# Mutating a nanobody against a Rhodococcus nucleotidyltransferase

The target is a nucleotidyltransferase from Rhodococcus.

Target sequence: MDKSLLRFKSFCEEVLSICDEVGVTPIIYGSLAVRHYTGDESIPVNDLDFLVPDACLGSVLAILNDREIEHSFDSEWRSLILLKGGSKIELDSIELYHPGEHHFDCFDFFGLSLKVIGLTALKAVYDEAAFNDPENPSYKKKCDILRDVPESHLGVVDGPPAAG

Starting nanobody, numbered sequentially along its chain: QVQLAESGGGLVQPGGSLRLSCSASGGDFDIALMGWYRQAPGKQRELVASIFVGGETITNYADSVKGRFTISRDNVEKRVYLEMNNLKPEDTAVYYCNAKIFLGQYWGQGTQVTVSS

Co-folded model of the target and the binder:
């Protein structure tokens, strides 16, 4: 594990605790999930991106307003952005960003067990992103390197419902 | 892939009304977030209204159209509507239907709305 990511551990624990208060387990996706499946540490991870059911974004926002965590909500993209100590964590609507399949994997993040988007779903996310924005070199790169990752049977175990 | 088609644009007098319609087809996914954007000549495309259905229905409006425009959605027919009332010359633009899914979005071809005396 790239030790530069250790800067997220305490903030990540805090976000997981907040999500637990509203009764949800957030699901990591984005660049950290790409690193998880590819093993490619050259993929930059500038923030942590989580999926949550859209219905809980308002509840999380209410908790943040009661605490000293800097945040903003993008109502256009249904994205809750949290900032602490120069680090960014994003909570995104699962219904917008990952409709459908609710297959998951898990991995260790500095002693935290993170739920992560399934490989098939992650491939679909970046396939669609690269199709919709073919001029974006980051989406194309992630799409290409994920294509070479073989599908795993580890994620065939029944998981929680898609709202997950 | 998702395909969007708009209709209902035209020429109208100030204070008049129009109803825009957008139909969505294709794709293997439920589309939770749809909306309307507009672009006037020489300006950037801007959000007009959006409607999200992922549990409760949530609508958002640009400040310039609140109280005059109403977005609604027929989930069975996969259509989204924009009811535009009390139209003003500044509402003149090409109106685009939009659908957001994954890390991307889809656009219709646009429909012209012209508010002129």
């Amino acid at each position: 594990m790239d030790k530069s990511l250790l800067r997220f551990k305490s903030f990540c624990e805090e976000v997981l605790s907040i999500c637990d208060e509203v009764g949800v387990t957030p699901i990591i996706y984005g660049s950290l999930a790409v690193r998880h499946y590819t093993g490619d540490e050259s993929i930059p991870v500038n923030d942590l991106d989580f999926l949550v059911p859209d219905a809980c974004l308002g509840s999380v926002l209410a908790i943040l307003n009661d605490r000293e965590i800097e945040h903003s909500f993008d109502s256009e993209w249904r994205s809750l952005i949290l900032l602490k100590g120069g680090s960014k964590i994003e909570l995104d609507s699962i219904e917008l960003y990952h409709p459908g399949e609710h297959h998951f994997d898990c991995f260790d993040f500095f002693g935290l067990s993170l739920k992560v988007i399934g490989l098939t779903a992650l491939k679909a996310v970046y396939d669609e992103a690269a199709f919709n924005d073919p001029e974006n070199p980051s989406y194309k790169k992630k799409c290409d390197i994920l294509r070479d990752v073989p599908e795993s049977h580890l994620g065939v175990v029944d998981g929680p419902p898609a709202a997950g | 892939q998702v395909q969007l088609a708009e209709s209902g644009g035209g020429l109208v007098q100030p204070g008049g009304s129009l109803r825009l319609s957008c139909s969505a087809s294709g794709g293997d996914f439920d589309i939770a977030l749809m909306g309307w954007y507009r672009q006037a000549p020489g300006k950037q495309r801007e959000l007009v209204a959006s409607i999200f259905v992922g549990g409760e229905t949530i609508t958002n409006y640009a400040d310039s159209v609140k109280g005059r425009f109403t977005i609604s959605r027929d989930n069975v027919e996969k259509r989204v509507y924009l009811e535009m009332n009390n139209l003003k010359p500044e509402d003149t633009a090409v109106y685009y239907c939009n659908a957001k899914i994954f890390l991307g979005q889809y656009w219709g071809q646009g429909t012209q709305v012209t508010v002129s005396s």

All structures and binding effects here are predicted by computation rather than measured.

## p.Asp30Leu

Problem: The binder's Asp30, in CDR1, only grazes target Pro99. Should I expect leucine here to boost binding?

Solution: No, expect little change, and the baseline stays. Leucine also just grazes Pro99, probably too peripherally for its hydrophobicity to matter. Elsewhere, binder Gln105 gains a backbone hydrogen bond to target Asn132.

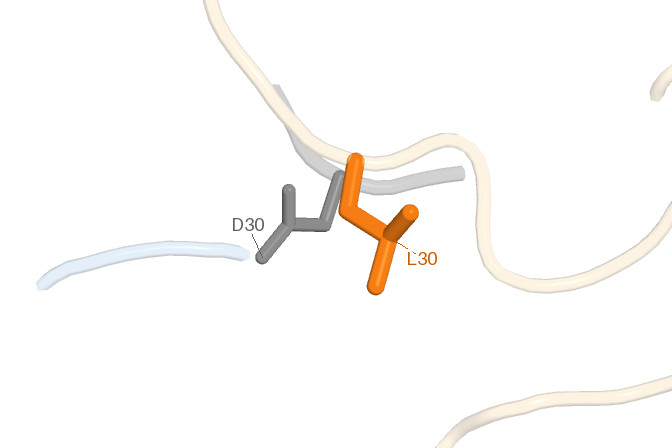
Close-up of p.Asp30Leu, with the old side chain gray and the new orange; target residues, blue in other close-ups, are too distant to appear. Each close-up shows one of several predicted models, with close polar atoms joined by dashes; the discussion ignores those that don't recur across predictions.

## p.Ile101Tyr

Problem: Ile101, in CDR3, rests against target Pro99. Should tyrosine be avoided here?

Solution: Yes, predicted binding drops, so isoleucine stays. The mutant cannot be placed reliably on the target; the ring may be too bulky for this position.

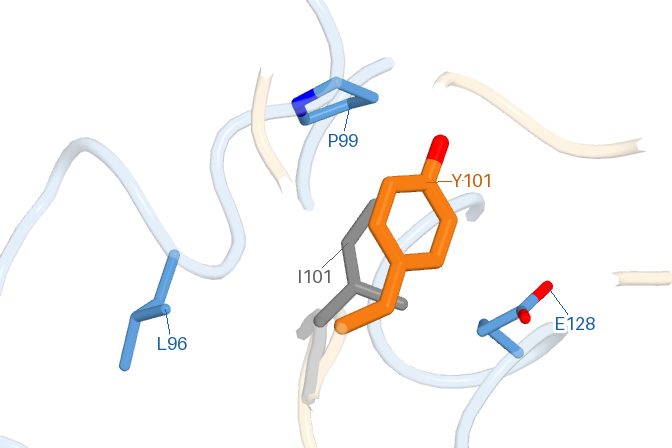
The p.Ile101Tyr site, with target Leu96, Pro99 and Glu128.

## p.Phe102Arg

Problem: Phe102, in CDR3, contacts target Pro99, Val125 and Glu128, and its backbone hydrogen-bonds to that of target Leu96. Does arginine weaken the interaction?

Solution: No, the modelled interaction is essentially unaffected, and the baseline stands. Arginine keeps those contacts, reaches target Ala124 and forms a salt bridge with Glu128. Its long stem and charge pairing may compensate for the lost ring.

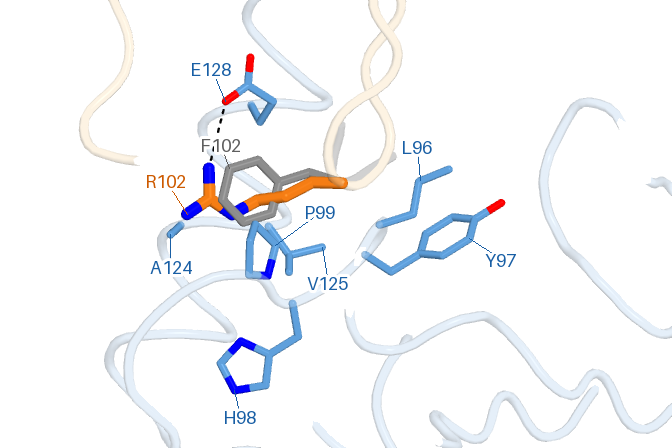
The p.Phe102Arg site, with target residues including Leu96, Val125 and Glu128.

## p.Leu33Glu + p.Ile101Tyr

Problem: CDR1's Leu33 lies against target Leu96, and CDR3's Ile101 against target Pro99. Gain, loss or no change from glutamate and tyrosine, respectively?

Solution: A large predicted loss; neither is kept. No dependable binding geometry emerges. Tyrosine alone does less harm, suggesting an added cost for putting a charge beside hydrophobic Leu96.

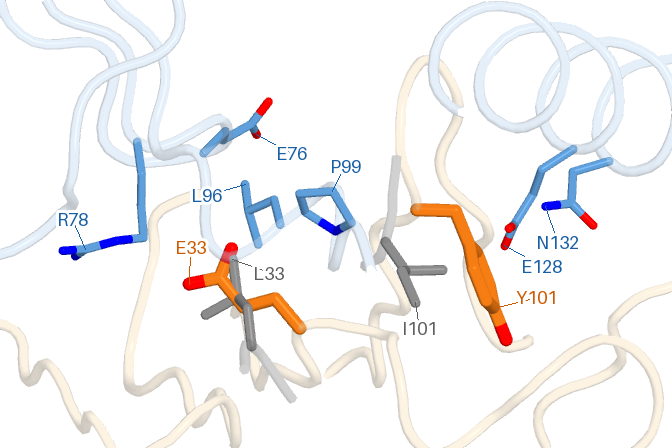
The p.Leu33Glu + p.Ile101Tyr sites, with target residues including Arg78, Leu96 and Pro99.

## p.Phe52Trp

Problem: Phe52, in CDR2, sits against target Asp54 and Arg78. What is the expected binding outcome of tryptophan?

Solution: Probably greatly diminished binding, so phenylalanine stays. The mutant's placement is uncertain, but the larger double ring may not fit the available space.

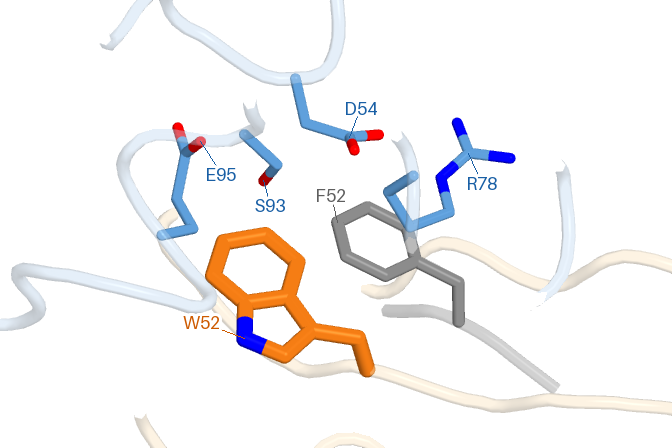
The p.Phe52Trp site, with target Asp54, Arg78, Ser93 and Glu95.

## p.Phe29Ser

Problem: Phe29, in CDR1, leans on target Pro99. Should I expect serine to boost binding?

Solution: Yes, a boost is likely, and this mutant becomes the baseline. Serine hardly reaches Pro99 and no new contacts appear, so contacts do not explain the predicted gain. Removing the ring might let the loop settle more comfortably.

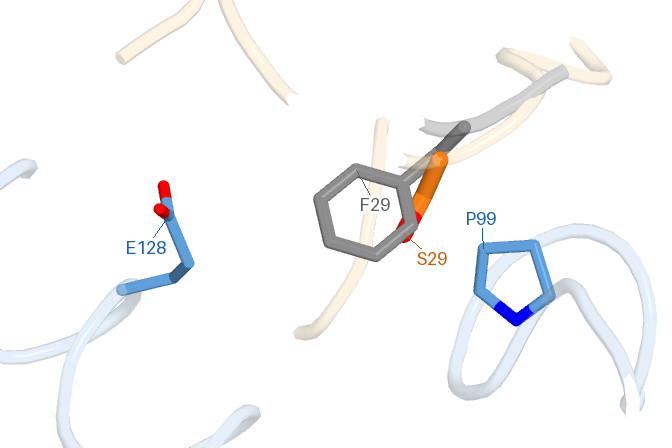
The p.Phe29Ser site, with target Pro99 and Glu128.

## p.Asp30Leu + p.Ala32Gly

Problem: In CDR1, Asp30 skims target Pro99 while Ala32 presses on target Glu95. Should this leucine and glycine pair be avoided?

Solution: No, it boosts predicted binding, and both mutations join the baseline. Leu30 still skims Pro99, and Gly32 only brushes target Glu95 and Leu96. Binder Asn60 gains a hydrogen bond to target Arg78, and binder Ile101 shifts from Pro99 to target Glu128. Binder Phe102 meets target Tyr97 but loses its backbone bond to Leu96.

Glycine's small size and flexibility may permit this resettling. Leucine alone was neutral earlier, but glycine is not tested alone, so the credit belongs to the pair.

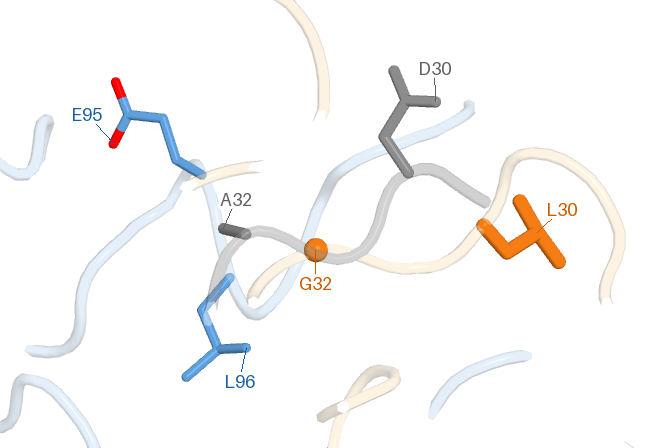
The p.Asp30Leu + p.Ala32Gly sites, with target Glu95 and Leu96.

## p.Gly104Ala

Problem: Gly104, in CDR3, makes faint contact with target Trp77, Glu128 and Asn132. Does alanine weaken the interaction?

Solution: No, the predicted interaction tightens, and alanine is carried forward. It nestles against Glu128 and Asn132, where its methyl group may fill a small gap and steady the loop. Other contacts shift too: binder Phe52 and Ile58 gain target Ser93 and Asp54, respectively, while binder Leu33 leaves target Leu96.

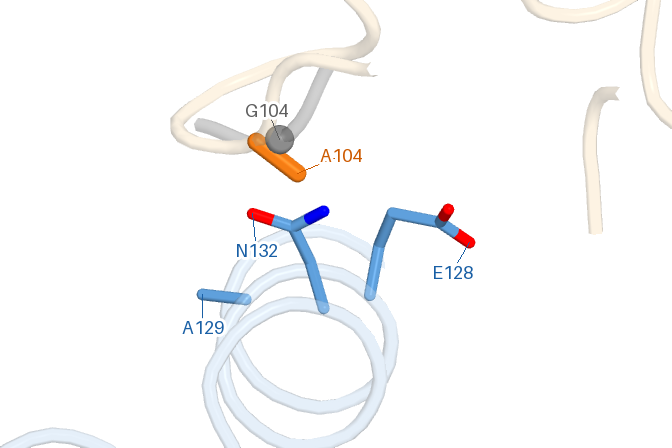
The p.Gly104Ala site, with target Glu128, Ala129 and Asn132.

## p.Phe102Leu

Problem: Binder Phe102 now lies against target Tyr97, Ala124, Val125 and Glu128. Gain, loss or no change from leucine?

Solution: A predicted loss, so phenylalanine stays. Leucine keeps Tyr97 and turns toward target Tyr29, Leu51 and Leu96, restoring the backbone bond to Leu96. However, it leaves the helical residues Ala124, Val125 and Glu128. Arginine reached all three and was tolerated on the starting baseline, suggesting that covering this helix matters more than aromaticity.

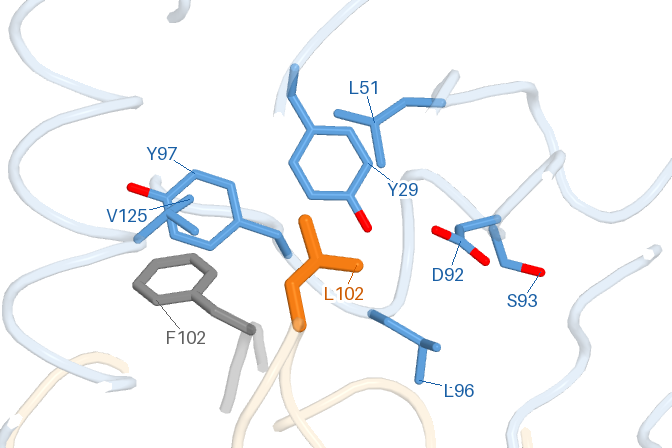
The p.Phe102Leu site, with target residues including Tyr29, Leu51, Leu96 and Tyr97.

## p.Ile101Ser

Problem: Binder Ile101 now rests on target Glu128. What is the expected binding outcome of serine?

Solution: Probably much weaker binding, so isoleucine stays. Serine hydrogen-bonds to target His98 and Glu128, but binder Phe52, Ile58 and Phe102 each lose some packing. Polar bonds must compete with water and may not repay the lost hydrophobic bulk. Together with the tyrosine result, this suggests a preference for a medium-sized nonpolar side chain.

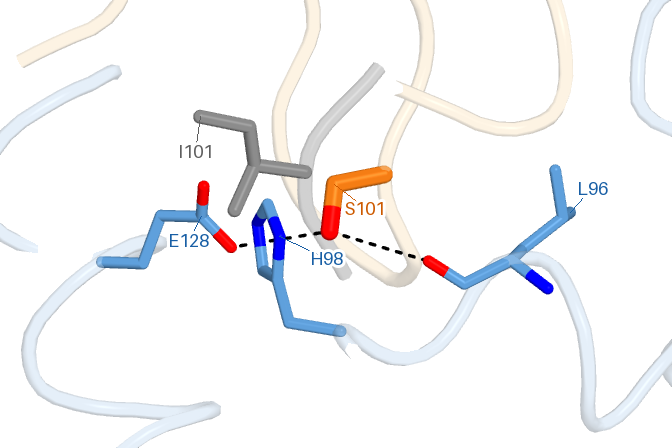
The p.Ile101Ser site, with target Leu96, His98 and Glu128.

## p.Glu56Ser

Problem: Glu56, in CDR2, has no consistent contact with the target. Should I expect serine to boost binding?

Solution: No, expect no real change; the baseline stays. Serine merely brushes target Glu95, so this position probably contributes little with either side chain.

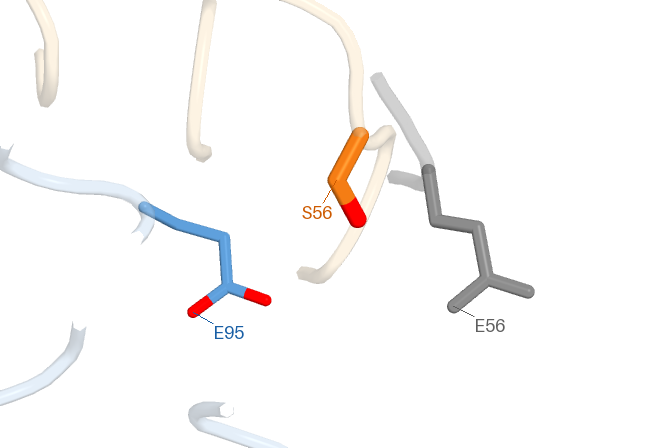
The p.Glu56Ser site, with target Glu95.

## p.Leu103Arg

Problem: Leu103, in CDR3, sits among target Tyr97, Val125, Tyr126 and Ala129. Should arginine be avoided?

Solution: Yes, predicted binding drops sharply, and leucine stays. Arginine trades that packing for a salt bridge with target Asp49, while binder Phe52 loses target Arg78 and Ser93. The charge pair apparently cannot replace a well-filled hydrophobic pocket.

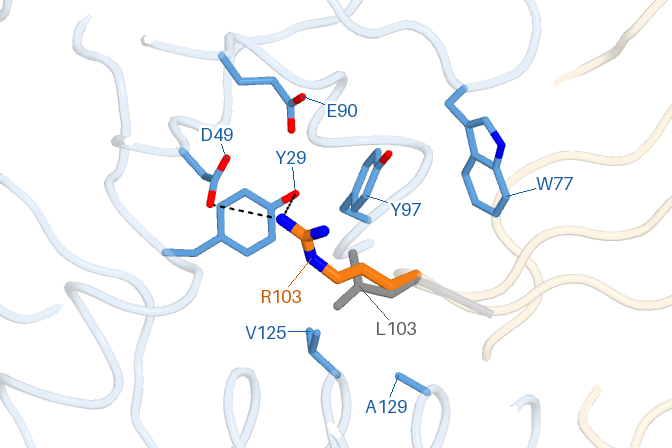
The p.Leu103Arg site, with target residues including Asp49, Tyr97, Val125 and Ala129.

## p.Ile31Val + p.Phe102Leu

Problem: CDR1's Ile31 grazes target Pro99, while CDR3's Phe102 covers target Tyr97, Ala124, Val125 and Glu128. Does substituting valine and leucine weaken the interaction?

Solution: Yes, the modelled interaction weakens, and neither is kept. Val31 makes no lasting contact. Leu102 again turns toward target Tyr29, Leu51 and Leu96, keeping only Val125 of the former partners. The resemblance to p.Phe102Leu alone points to leucine as the likely cause.

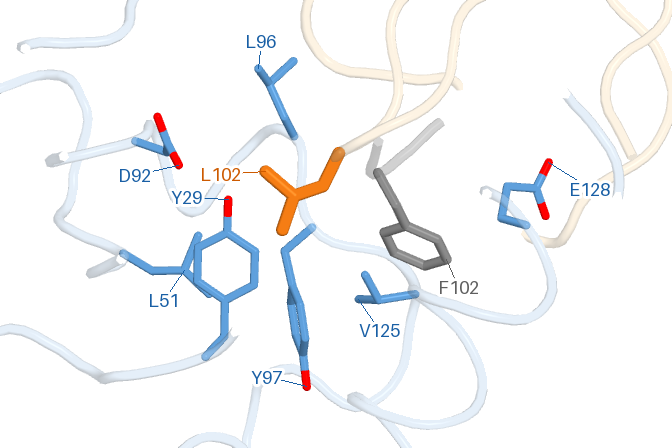
The p.Phe102Leu site in this pair, with target residues including Tyr29, Leu51, Leu96 and Val125.

## p.Ile31Val + p.Glu56Ser

Problem: Binder Ile31 just reaches target Pro99, and binder Glu56 has no regular target partner. Gain, loss or no change from valine and serine together?

Solution: No appreciable change is predicted, and the baseline holds. Val31 slips out of contact and Ser56 skims target Glu95. Both positions seem peripheral.

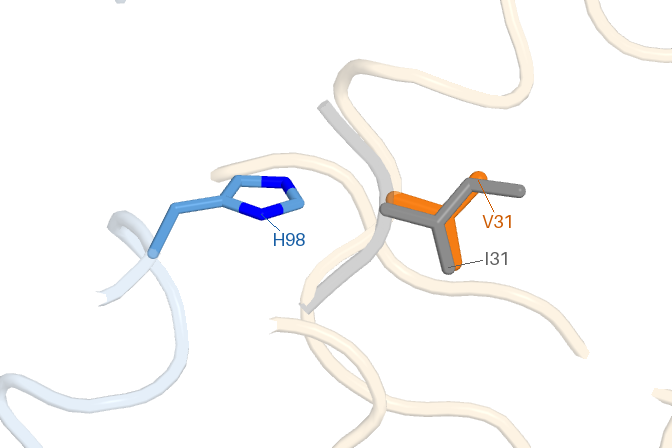
The p.Ile31Val site in this pair, with target His98.

## p.Gly55Glu

Problem: Gly55, in CDR2, makes no stable contact with the target. What is the expected binding outcome of glutamate?

Solution: Probably severely diminished binding, so glycine stays. Glutamate scarcely touches target Ala55. Binder Phe52 loses target Ser93, while binder Phe102 gains target His98, Pro99 and the backbone bond to Leu96. These contacts do not explain so large a loss. The loop may need glycine's backbone freedom, or acidic target residues such as Asp54 may repel the new charge.

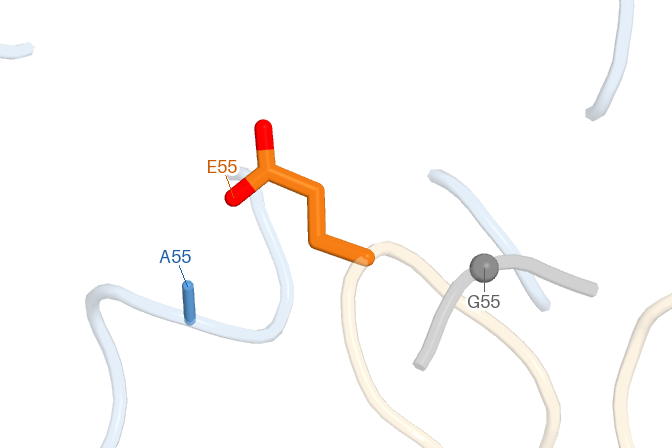
The p.Gly55Glu site with target Ala55, the old binder overlaid on the new pose.

## The final design and what the target wants

The best design carries p.Phe29Ser + p.Asp30Leu + p.Ala32Gly + p.Gly104Ala. It is predicted to bind far better than the starting nanobody, with a confidently modelled interface.

Final sequence: QVQLAESGGGLVQPGGSLRLSCSASGGDSLIGLMGWYRQAPGKQRELVASIFVGGETITNYADSVKGRFTISRDNVEKRVYLEMNNLKPEDTAVYYCNAKIFLAQYWGQGTQVTVSS

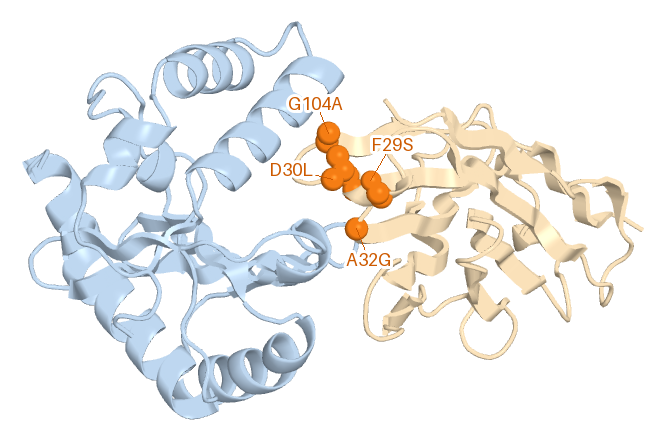
The final complex, with the target pale blue, the binder pale orange and side chains that differ from the start as orange spheres.

CDR3 carries most of the modelled interface, against target Trp77, Tyr97 and the helical stretch from Ala124 to Asn132. In the binder, the predictions favor medium-sized hydrophobic residues at 101 and 103, a side chain at 102 that covers the helix, and alanine over glycine at 104. Binder Lys100, Gln105 and Tyr106 add contacts, as do framework Gln1, Tyr37 and Leu47, though no substitutes are tested there.

In CDR2, the predictions favor keeping Gly55 and Phe52, the latter against target Asp54, Arg78, Ser93, Glu95 and Leu96. In CDR1, they favor small side chains at 29 and 32, with Leu30 accompanying Gly32.

They disfavor extra bulk at binder positions 52 and 101, serine at 101, leucine at 102, arginine at 103, and glutamate at 55 and probably 33. In these models, a new hydrogen bond or salt bridge does not make up for disrupted packing at 101 or 103.